# Designing an antibody against a Bacteroidota VOC domain-containing protein

Target sequence: MKVNRFITNVCSDHLQRSADFYCELFGLDKSFESDWFMLLQSDHLELGIVKRSHDIVPEKYKHKASGFYLTFVVNNVETVHQKLIKTRYPIVDPPQDTFYGQRRMLITDPDGTLIDISSPVEGFQFE

Starting antibody Fv, with VH and VL each numbered sequentially: VH: QVQLVQSGAEVKKPGASVKVSCKASGYTFGYETLNWVRQAPGQGLEWMGWIYPYESITNYAQKVQGRVTMTADTSTSTAYMDLRSLRSDDTAVYYCARFLQRLNSDDEDNKDVWGQGTTVTVSS VL: DIVMTQTPLSLSVTPGQPASISCKSSQSVKSLFLIDDLYWYLQKPGQPPQLLIYEASNRYSGVPDRFSGSGSGTDFTLKISRVEAEDVGIYYCMQGAEDPYTFGQGTKVEIK

Co-folded model of the target and the binder:
């Protein structure tokens, strides 16, 4: 069995606001738009935003995300950090070097989904 | 409760300096900007700048650039605004303020909070 | 700098009547994520400003339903559906989209 596509779908109470968040912060493009679903894309990934209240989402699953988070590896996390400070966007954890060689910042998306924005630590090597 | 408590009123002569303190409680001090806003008697509100305490990053309004220093002590959750070379038109009430953070309207800790104000009078 | 222009600068209102305050910015106040970074404050005599409306149209917690904000981009309006005695003070709009943050000149609201 070969997986041809992998799409993460974020269930959202703020369809347009969530789409704008990912597009502006990570340079994704809207490749499909509707009143219940938006598909966001770049050369490297696909991200869906699904209206949480829509019937396509089963009732038991109409809750906020838990048990996972999304990681976006970017060229320079400090550039994103400066932008968030200037716009008063809440920061869960500011950029810090991790034991696994990433400089990591944590924020949340408009629906409270945890987002890891990281860039590789220069010169890091696994031992 | 989220609170910002400022130091007391000050009377200064032209050319002196003033340092106003702002002690924060009831929220996590450091990962958010703290703003300073002043208001001359009978006048509107004027933003002076902000400090991001975690990295001591500051951003000052052009009008006060070169005369103001904003600092913070995260161990005491206290911010400071030091204004130098005072002039009579610096007479104002000085406020520290934590502006509402953007997004996540469900966050109960996301409050707009102002200090009580510190009156600084500059007179010869 | 984004200039915020309020009209009128003074407003005398019969209790129970509506009031409307305009705030116009010299350029768009949309910031990151295309959100209008526009706020309305009320400053009562002898008090610090208190927030009424954030992001142009959202009522801040504890603010009565008679306050509403509208507008987008450069043209914004604060409406009070029925003015009460406790609403007396000076109303300011503020933009937080771009440094320096700027306030309108203020609109004094009085009961006549």
């Amino acid at each position: 069995m070969k997986v041809n596509r992998f799409i993460t779908n974020v269930c959202s109470d703020h369809l347009q606001r969530s789409a704008d968040f990912y597009c502006e912060l990570f340079g994704l493009d809207k490749s499909f738009e509707s009143d219940w679903f938006m598909l966001l894309q770049s050369d490297h990934l696909e991200l869906g935003i699904v209206k949480r209240s829509h019937d396509i989402v089963p009732e038991k699953y109409k809750h906020k995300a838990s048990g996972f988070y999304l990681t976006f590896v970017v060229n320079n996390v400090e550039t994103v950090h400066q932008k968030l400070i200037k716009t008063r966007y809440p920061i869960v954890d500011p950029p810090q070097d991790t034991f696994y060689g990433q400089r990591r910042m944590l924020i949340t998306d408009p629906d409270g989904t945890l987002i890891d924005i990281s860039s590789p630590v220069e010169g890091f090597q696994f031992e | 409760q989220v609170q910002l408590v400022q130091s007391g009123a000050e009377v200064k002569k032209p050319g002196a300096s003033v340092k106003v303190s702002c002690k924060a409680s009831g929220y996590t001090f450091g990962y958010e900007t703290l703003n300073w806003v002043r208001q001359a008697p009978g006048q509107g509100l004027e933003w002076m700048g902000w400090i991001y305490p975690y990295e001591s990053i500051t951003n000052y309004a052009q009008k006060v650039q070169g005369r103001v220093t904003m600092t913070a002590d995260t161990s005491t959750s206290t911010a400071y605004m030091d204004l130098r070379s005072l002039r009579s038109d610096d007479t104002a009430v000085y406020y520290c303020a934590r502006f509402l953070q953007r997004l996540n309207s469900d966050d109960e800790d996301n409050k707009d909070v102002w200090g009580q104000g510190t009156t600084v009078t500059v007179s010869s | 700098d984004i200039v915020m222009t309020q009209t009128p600068l003074s407003l005398s209102v019969t209790p129970g009547q509506p009031a409307s305050i305009s705030c116009k910015s010299s350029q768009s106040v949309k910031s990151l994520f295309l959100i209008d970074d526009l706020y309305w404050y009320l400053q009562k005599p002898g008090q610090p400003p208190q927030l009424l409306i954030y992001e142009a149209s959202n009522r801040y917690s504890g603010v009565p339903d008679r306050f509403s904000g509208s507008g987008s981009g450069t043209d914004f309006t604060l409406k009070i559906s029925r003015v009460e005695a406790e609403d007396v003070g000076i109303y300011y709009c503020m933009q937080g989209a771009e440094d320096p943050y700027t306030f309108g000149q203020g609109t004094k609201v009085e009961i006549k």

All structures and binding outcomes here are computed rather than measured.

## Design 1

After VH R102I, S105E and D107Y, how well does the antibody bind?

Probably better than before. VH I102 keeps the backbone hydrogen bond to target R88 and adds packing against R88 and Y89. The other two CDR-H3 positions previously made no lasting contact. Now VH Y107 rests on target P90, while VH E105 hydrogen-bonds to target H14 and forms a salt bridge with K64, despite the nearby acids D13 and D111. The broader contact may explain the gain, and all three substitutions are carried forward.

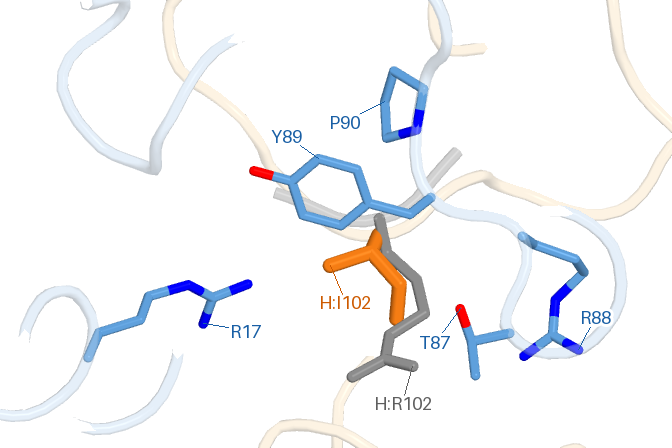
VH R102I beside target R88 and Y89, with the old side chain gray, the new one orange and target residues blue. Each close-up shows one of several predicted models, with close polar atoms joined by dashes; the text counts only contacts that most of the models share.

## Design 2

How do VH Y54W, VL L34K and VL D37E look for binding?

Unremarkable, with predicted binding about unchanged. VH W54 extends from target P94 to Q96, VL K34 replaces packing on target E24 with a salt bridge, and VL E37 preserves the bridge to target R88. Losses elsewhere, including VL Y101's hydrogen bond to the target K86 backbone, may offset any benefit. Design 1 remains the best design so far.

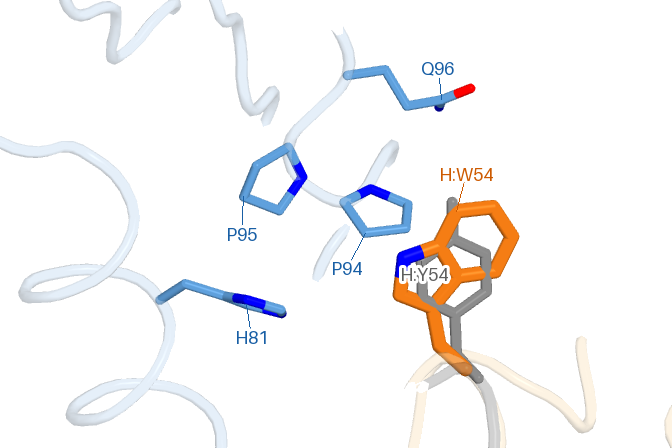
VH Y54W near target P94 and Q96.

## Design 3

Do VH Y52Q and VL Y101D make the antibody less effective at binding?

Yes, far less effective, by prediction. VH Q52 still touches target I85 but loses the tyrosine's hydrogen bond and packing with H81. VL D101 trades hydrogen bonds to target R88 and the K86 backbone for a salt bridge with R88. The pose shifts, and VH I102 loses its backbone bond. One or both aromatic rings probably help seat the antibody, and both tyrosines stay.

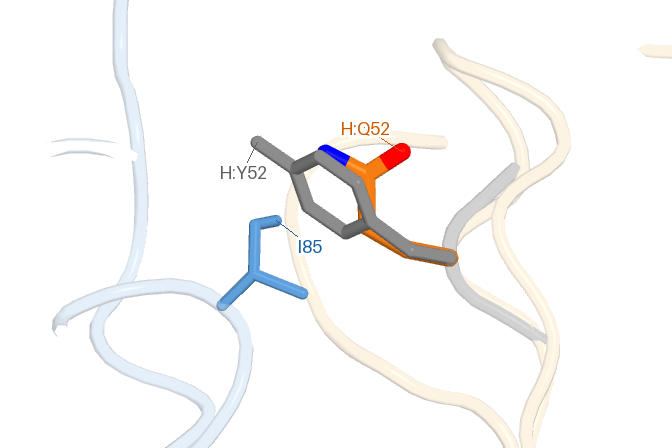
VH Y52Q near target I85, with the old binder laid onto the new pose.

## Design 4

Any binding penalty from VH N104V and VL L34K?

None; the model predicts a bonus. VH N104 hydrogen-bonded to target Y89, T108 and D109. Valine gives up those bonds and packs against Y89, P90 and P110, rings that suit a small hydrophobic side chain, while VH E105 gains a backbone bond to target P110. VL K34 touches target D20 and pairs with E24. Since that lysine brought no gain in design 2's combination, valine is the likelier contributor. Both are carried forward.

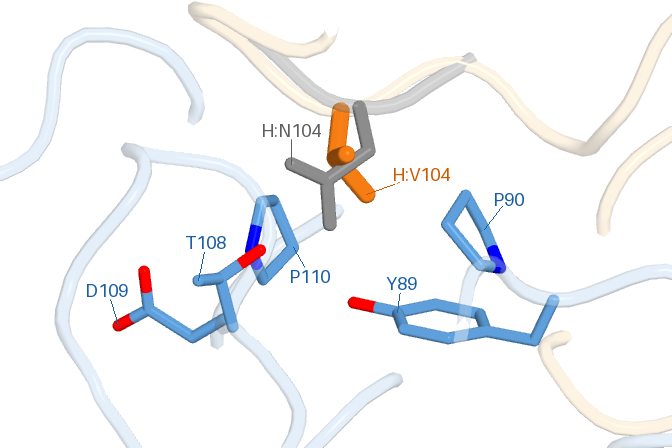
VH N104V among target Y89, P90 and P110.

## Design 5

What is the call on VL I35P and D37R: keep, cut or indifferent?

Cut; predicted binding worsens sharply. VL P35 loses the isoleucine's contact with target R17. VL R37 hydrogen-bonds to the target T87 backbone, but puts a positive charge beside R88 where there was a salt bridge. Repulsion is a plausible cause, though proline may also disturb CDR-L1. Design 4 remains the best design so far.

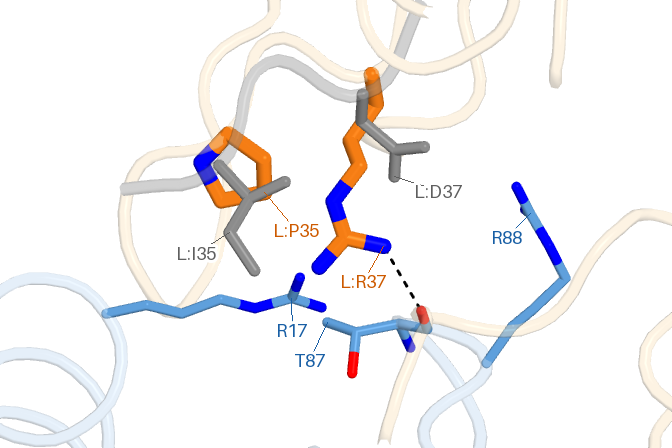
VL D37R and I35P near target R17, T87 and R88.

## Design 6

Consider VH E55D and VL G96A. Do they raise, lower or preserve binding?

They are predicted to preserve it. The shorter VH D55 no longer crowds the like charge of target E78 and only grazes H81. VL A96 keeps the backbone hydrogen bond to target R88, suggesting room for a methyl group. Neither is adopted.

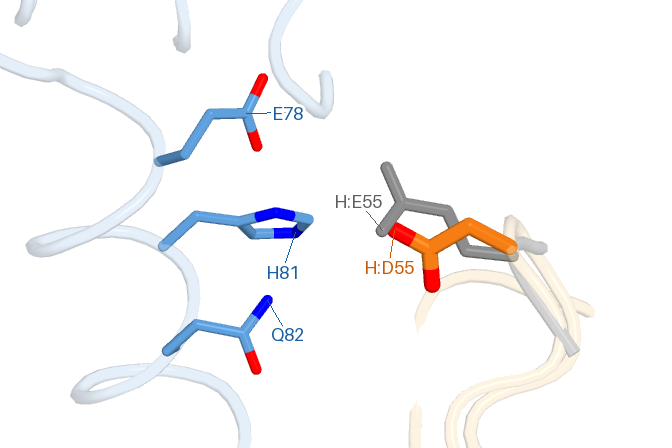
VH E55D near target E78 and H81.

## Design 7

With VH E55K and VL K34L, how well does the antibody bind?

Probably about as well as before. VH K55 removes the like-charge pairing with target E78 but finds no stable partner. VL L34 returns to packing on target E24, giving up the salt bridge and the D20 contact. Neither charge appears decisive, although opposing effects could cancel. Design 4 stands.

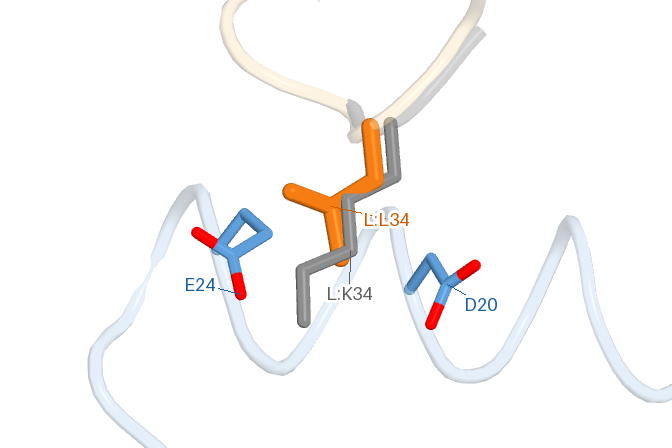
VL K34L beside target D20 and E24.

## Design 8

How do VH L103P and VL S31N look for binding?

Promising: predicted binding improves. VH P103 makes the same backbone hydrogen bond to target R17 as leucine did, and VL position 31 has no lasting contact before or after. Nearby, VL F33 gains packing on target T87 and VL K34 on E24, while a few other contacts disappear. The contacts do not clearly explain the gain. Both substitutions enter the best design so far.

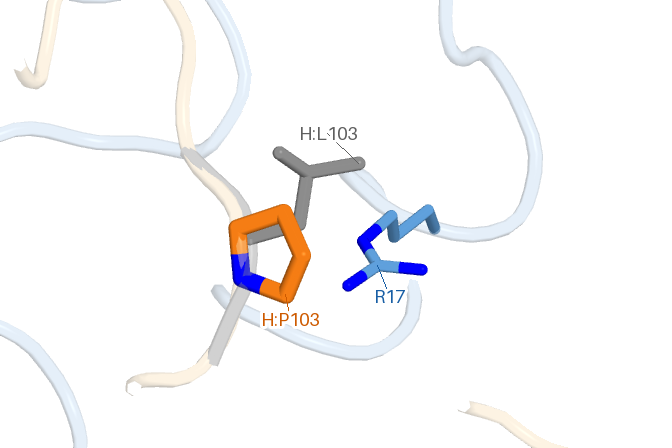
VH L103P beside target R17.

## Design 9

Do VH Y31I, I102M and P103Y make the antibody less effective at binding?

No; it is expected to be about equally effective. VH I31 packs on target P94 as tyrosine did. VH M102 adds contact with target T87, and VH Y103 adds packing on target H14 and R17. Both keep their backbone hydrogen bonds, which may matter more than extra bulk. Design 8 stands.

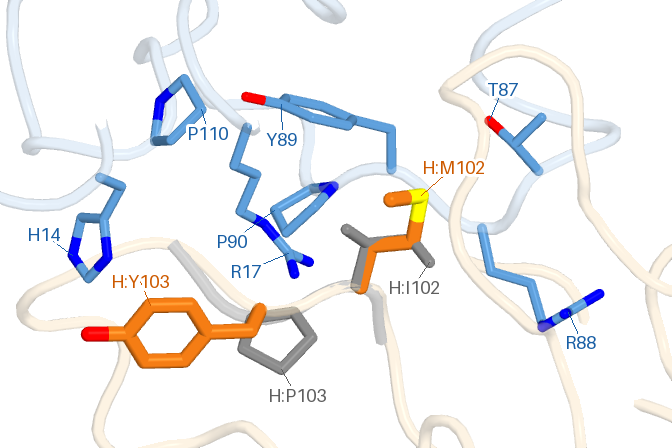
VH I102M and P103Y near target H14, R17, T87, R88 and Y89.

## Design 10

Any binding penalty from VH Y54W, VH L100E and VL G96I?

Yes, a predicted penalty. VH W54 again reaches target Q96 as well as P94, and VH E100 makes a backbone hydrogen bond to target R88, which leucine only brushed. VL I96 packs against R88 but loses its own backbone bond to it, and VH P103 loses its bond to target R17. Since alanine was tolerated at VL 96, isoleucine may be too bulky, though the glutamate could also contribute. None is kept.

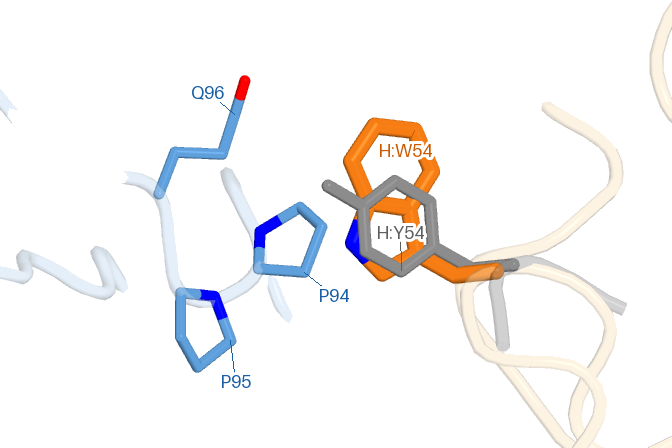
VH Y54W near target P94, P95 and Q96.

## Design 11

What is the call on VH Y31V and Y54T: keep, cut or indifferent?

Indifferent; predicted binding is flat. Both tyrosines lay against target P94, whereas VH V31 hardly reaches it and VH T54 makes no lasting contact. Aromatic rings often pack well on proline, but this patch seems to contribute little. Design 8 stays in place.

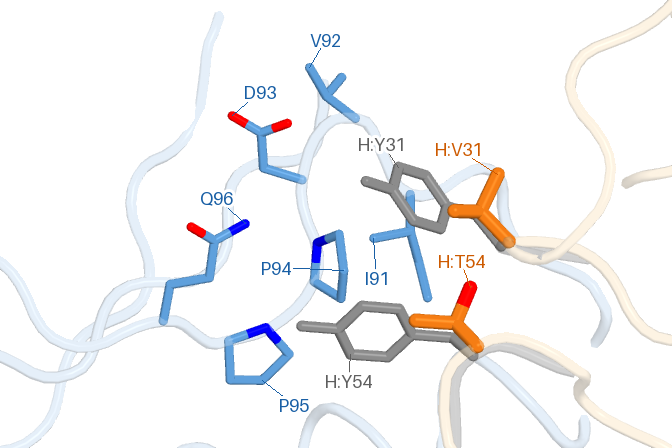
VH Y31V and Y54T near target P94.

## Design 12

Consider VH Y31L and L100P. Do they raise, lower or preserve binding?

They preserve it, according to the model. VH L31 takes over the packing on target P94. VH P100 gains a backbone hydrogen bond to target R88, while VH I102 shifts its packing from R88 to T87. This looks like an even exchange, and neither substitution is adopted.

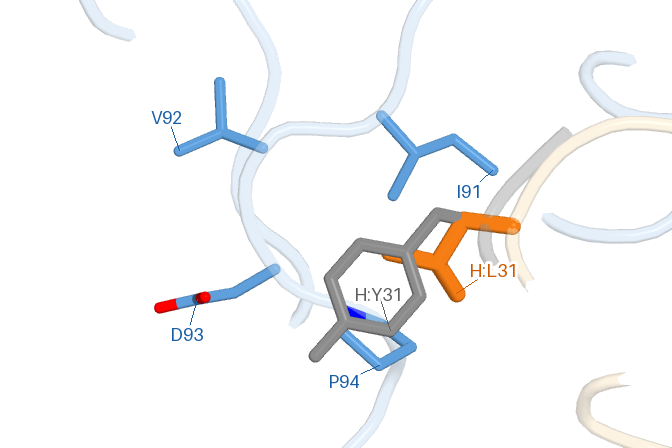
VH Y31L beside target P94.

## Design 13

After VH F99Y and VL Y39F, how well does the antibody bind?

Probably about as well as before. Without its hydroxyl, VL F39 packs on target R88 instead of hydrogen-bonding to it. VH Y99 and VL Y101 also pack more closely on R88, so aromatic contact may compensate for the lost bond. Design 8 remains the best design so far.

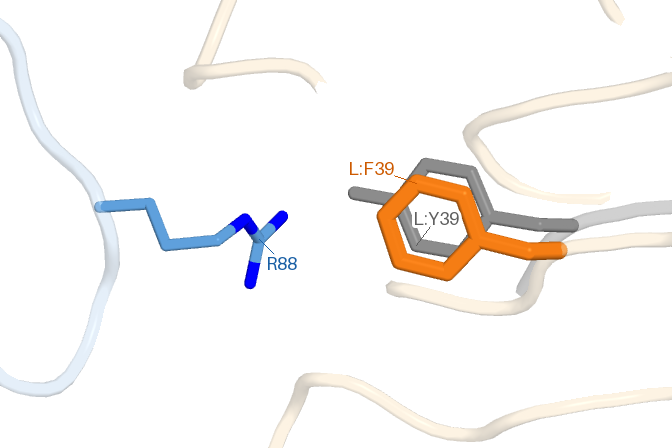
VL Y39F beside target R88.

## Design 14

How do VH Y54V and VL E55R look for binding?

Poor; predicted binding deteriorates. VH V54 leaves target P94, but a similar loss was tolerated in design 11. The likelier cause is VL R55, which replaces a salt bridge to target R17 with two neighboring positive charges. VL I35 also loses its contact with that arginine. Neither substitution is kept.

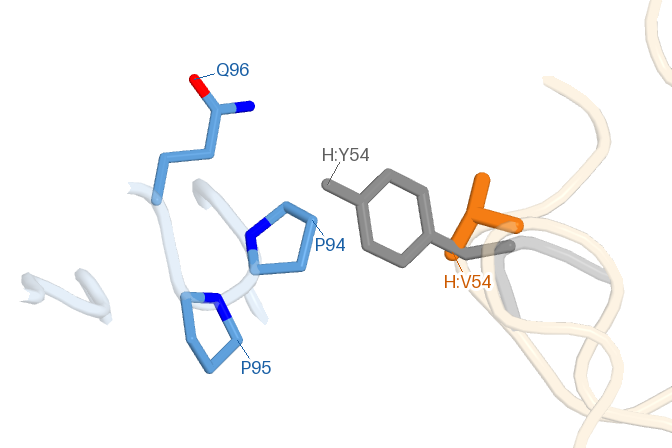
VH Y54V near target P94, P95 and Q96.

## The final design

Design 8 is the overall best, predicted to bind far better than the starting antibody. It carries VH R102I, L103P, N104V, S105E and D107Y, with VL S31N and L34K.

Final sequence: VH: QVQLVQSGAEVKKPGASVKVSCKASGYTFGYETLNWVRQAPGQGLEWMGWIYPYESITNYAQKVQGRVTMTADTSTSTAYMDLRSLRSDDTAVYYCARFLQIPVEDYEDNKDVWGQGTTVTVSS VL: DIVMTQTPLSLSVTPGQPASISCKSSQSVKNLFKIDDLYWYLQKPGQPPQLLIYEASNRYSGVPDRFSGSGSGTDFTLKISRVEAEDVGIYYCMQGAEDPYTFGQGTKVEIK

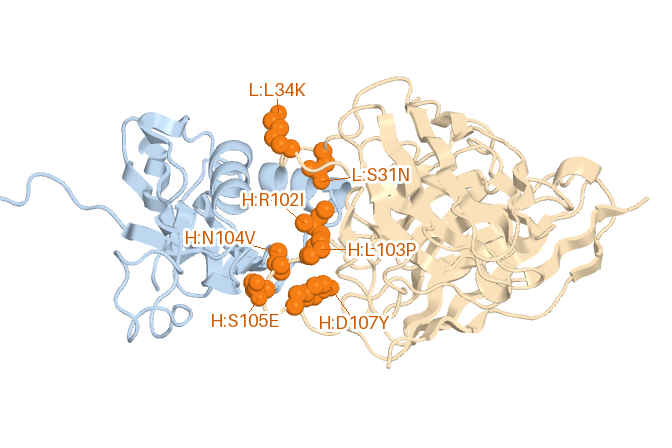
The final complex, with the target pale blue, the antibody pale orange and side chains that differ from the start as orange spheres.

## What this target wants from a binder

The predictions favor surrounding target R88 with an acid at VL 37, aromatic rings at VL 39 and 101, and backbone hydrogen bonds from VH 102 and a small residue at VL 96. They also favor an acid at VL 55 for target R17 and tyrosine at VH 52 for target H81 and I85.

In CDR-H3, they favor hydrophobic side chains at VH 102 and 104 and tyrosine at VH 107, covering target Y89, P90 and P110, with glutamate at VH 105 reaching target H14 and K64. VH 31, 54 and 55 and VL 34 appear more forgiving.

They argue against positive charges facing target R88 or R17, a bulky residue at VL 96, and replacing VH Y52 and VL Y101 together with smaller polar residues. Because every design combines substitutions, these preferences for individual positions remain inferences.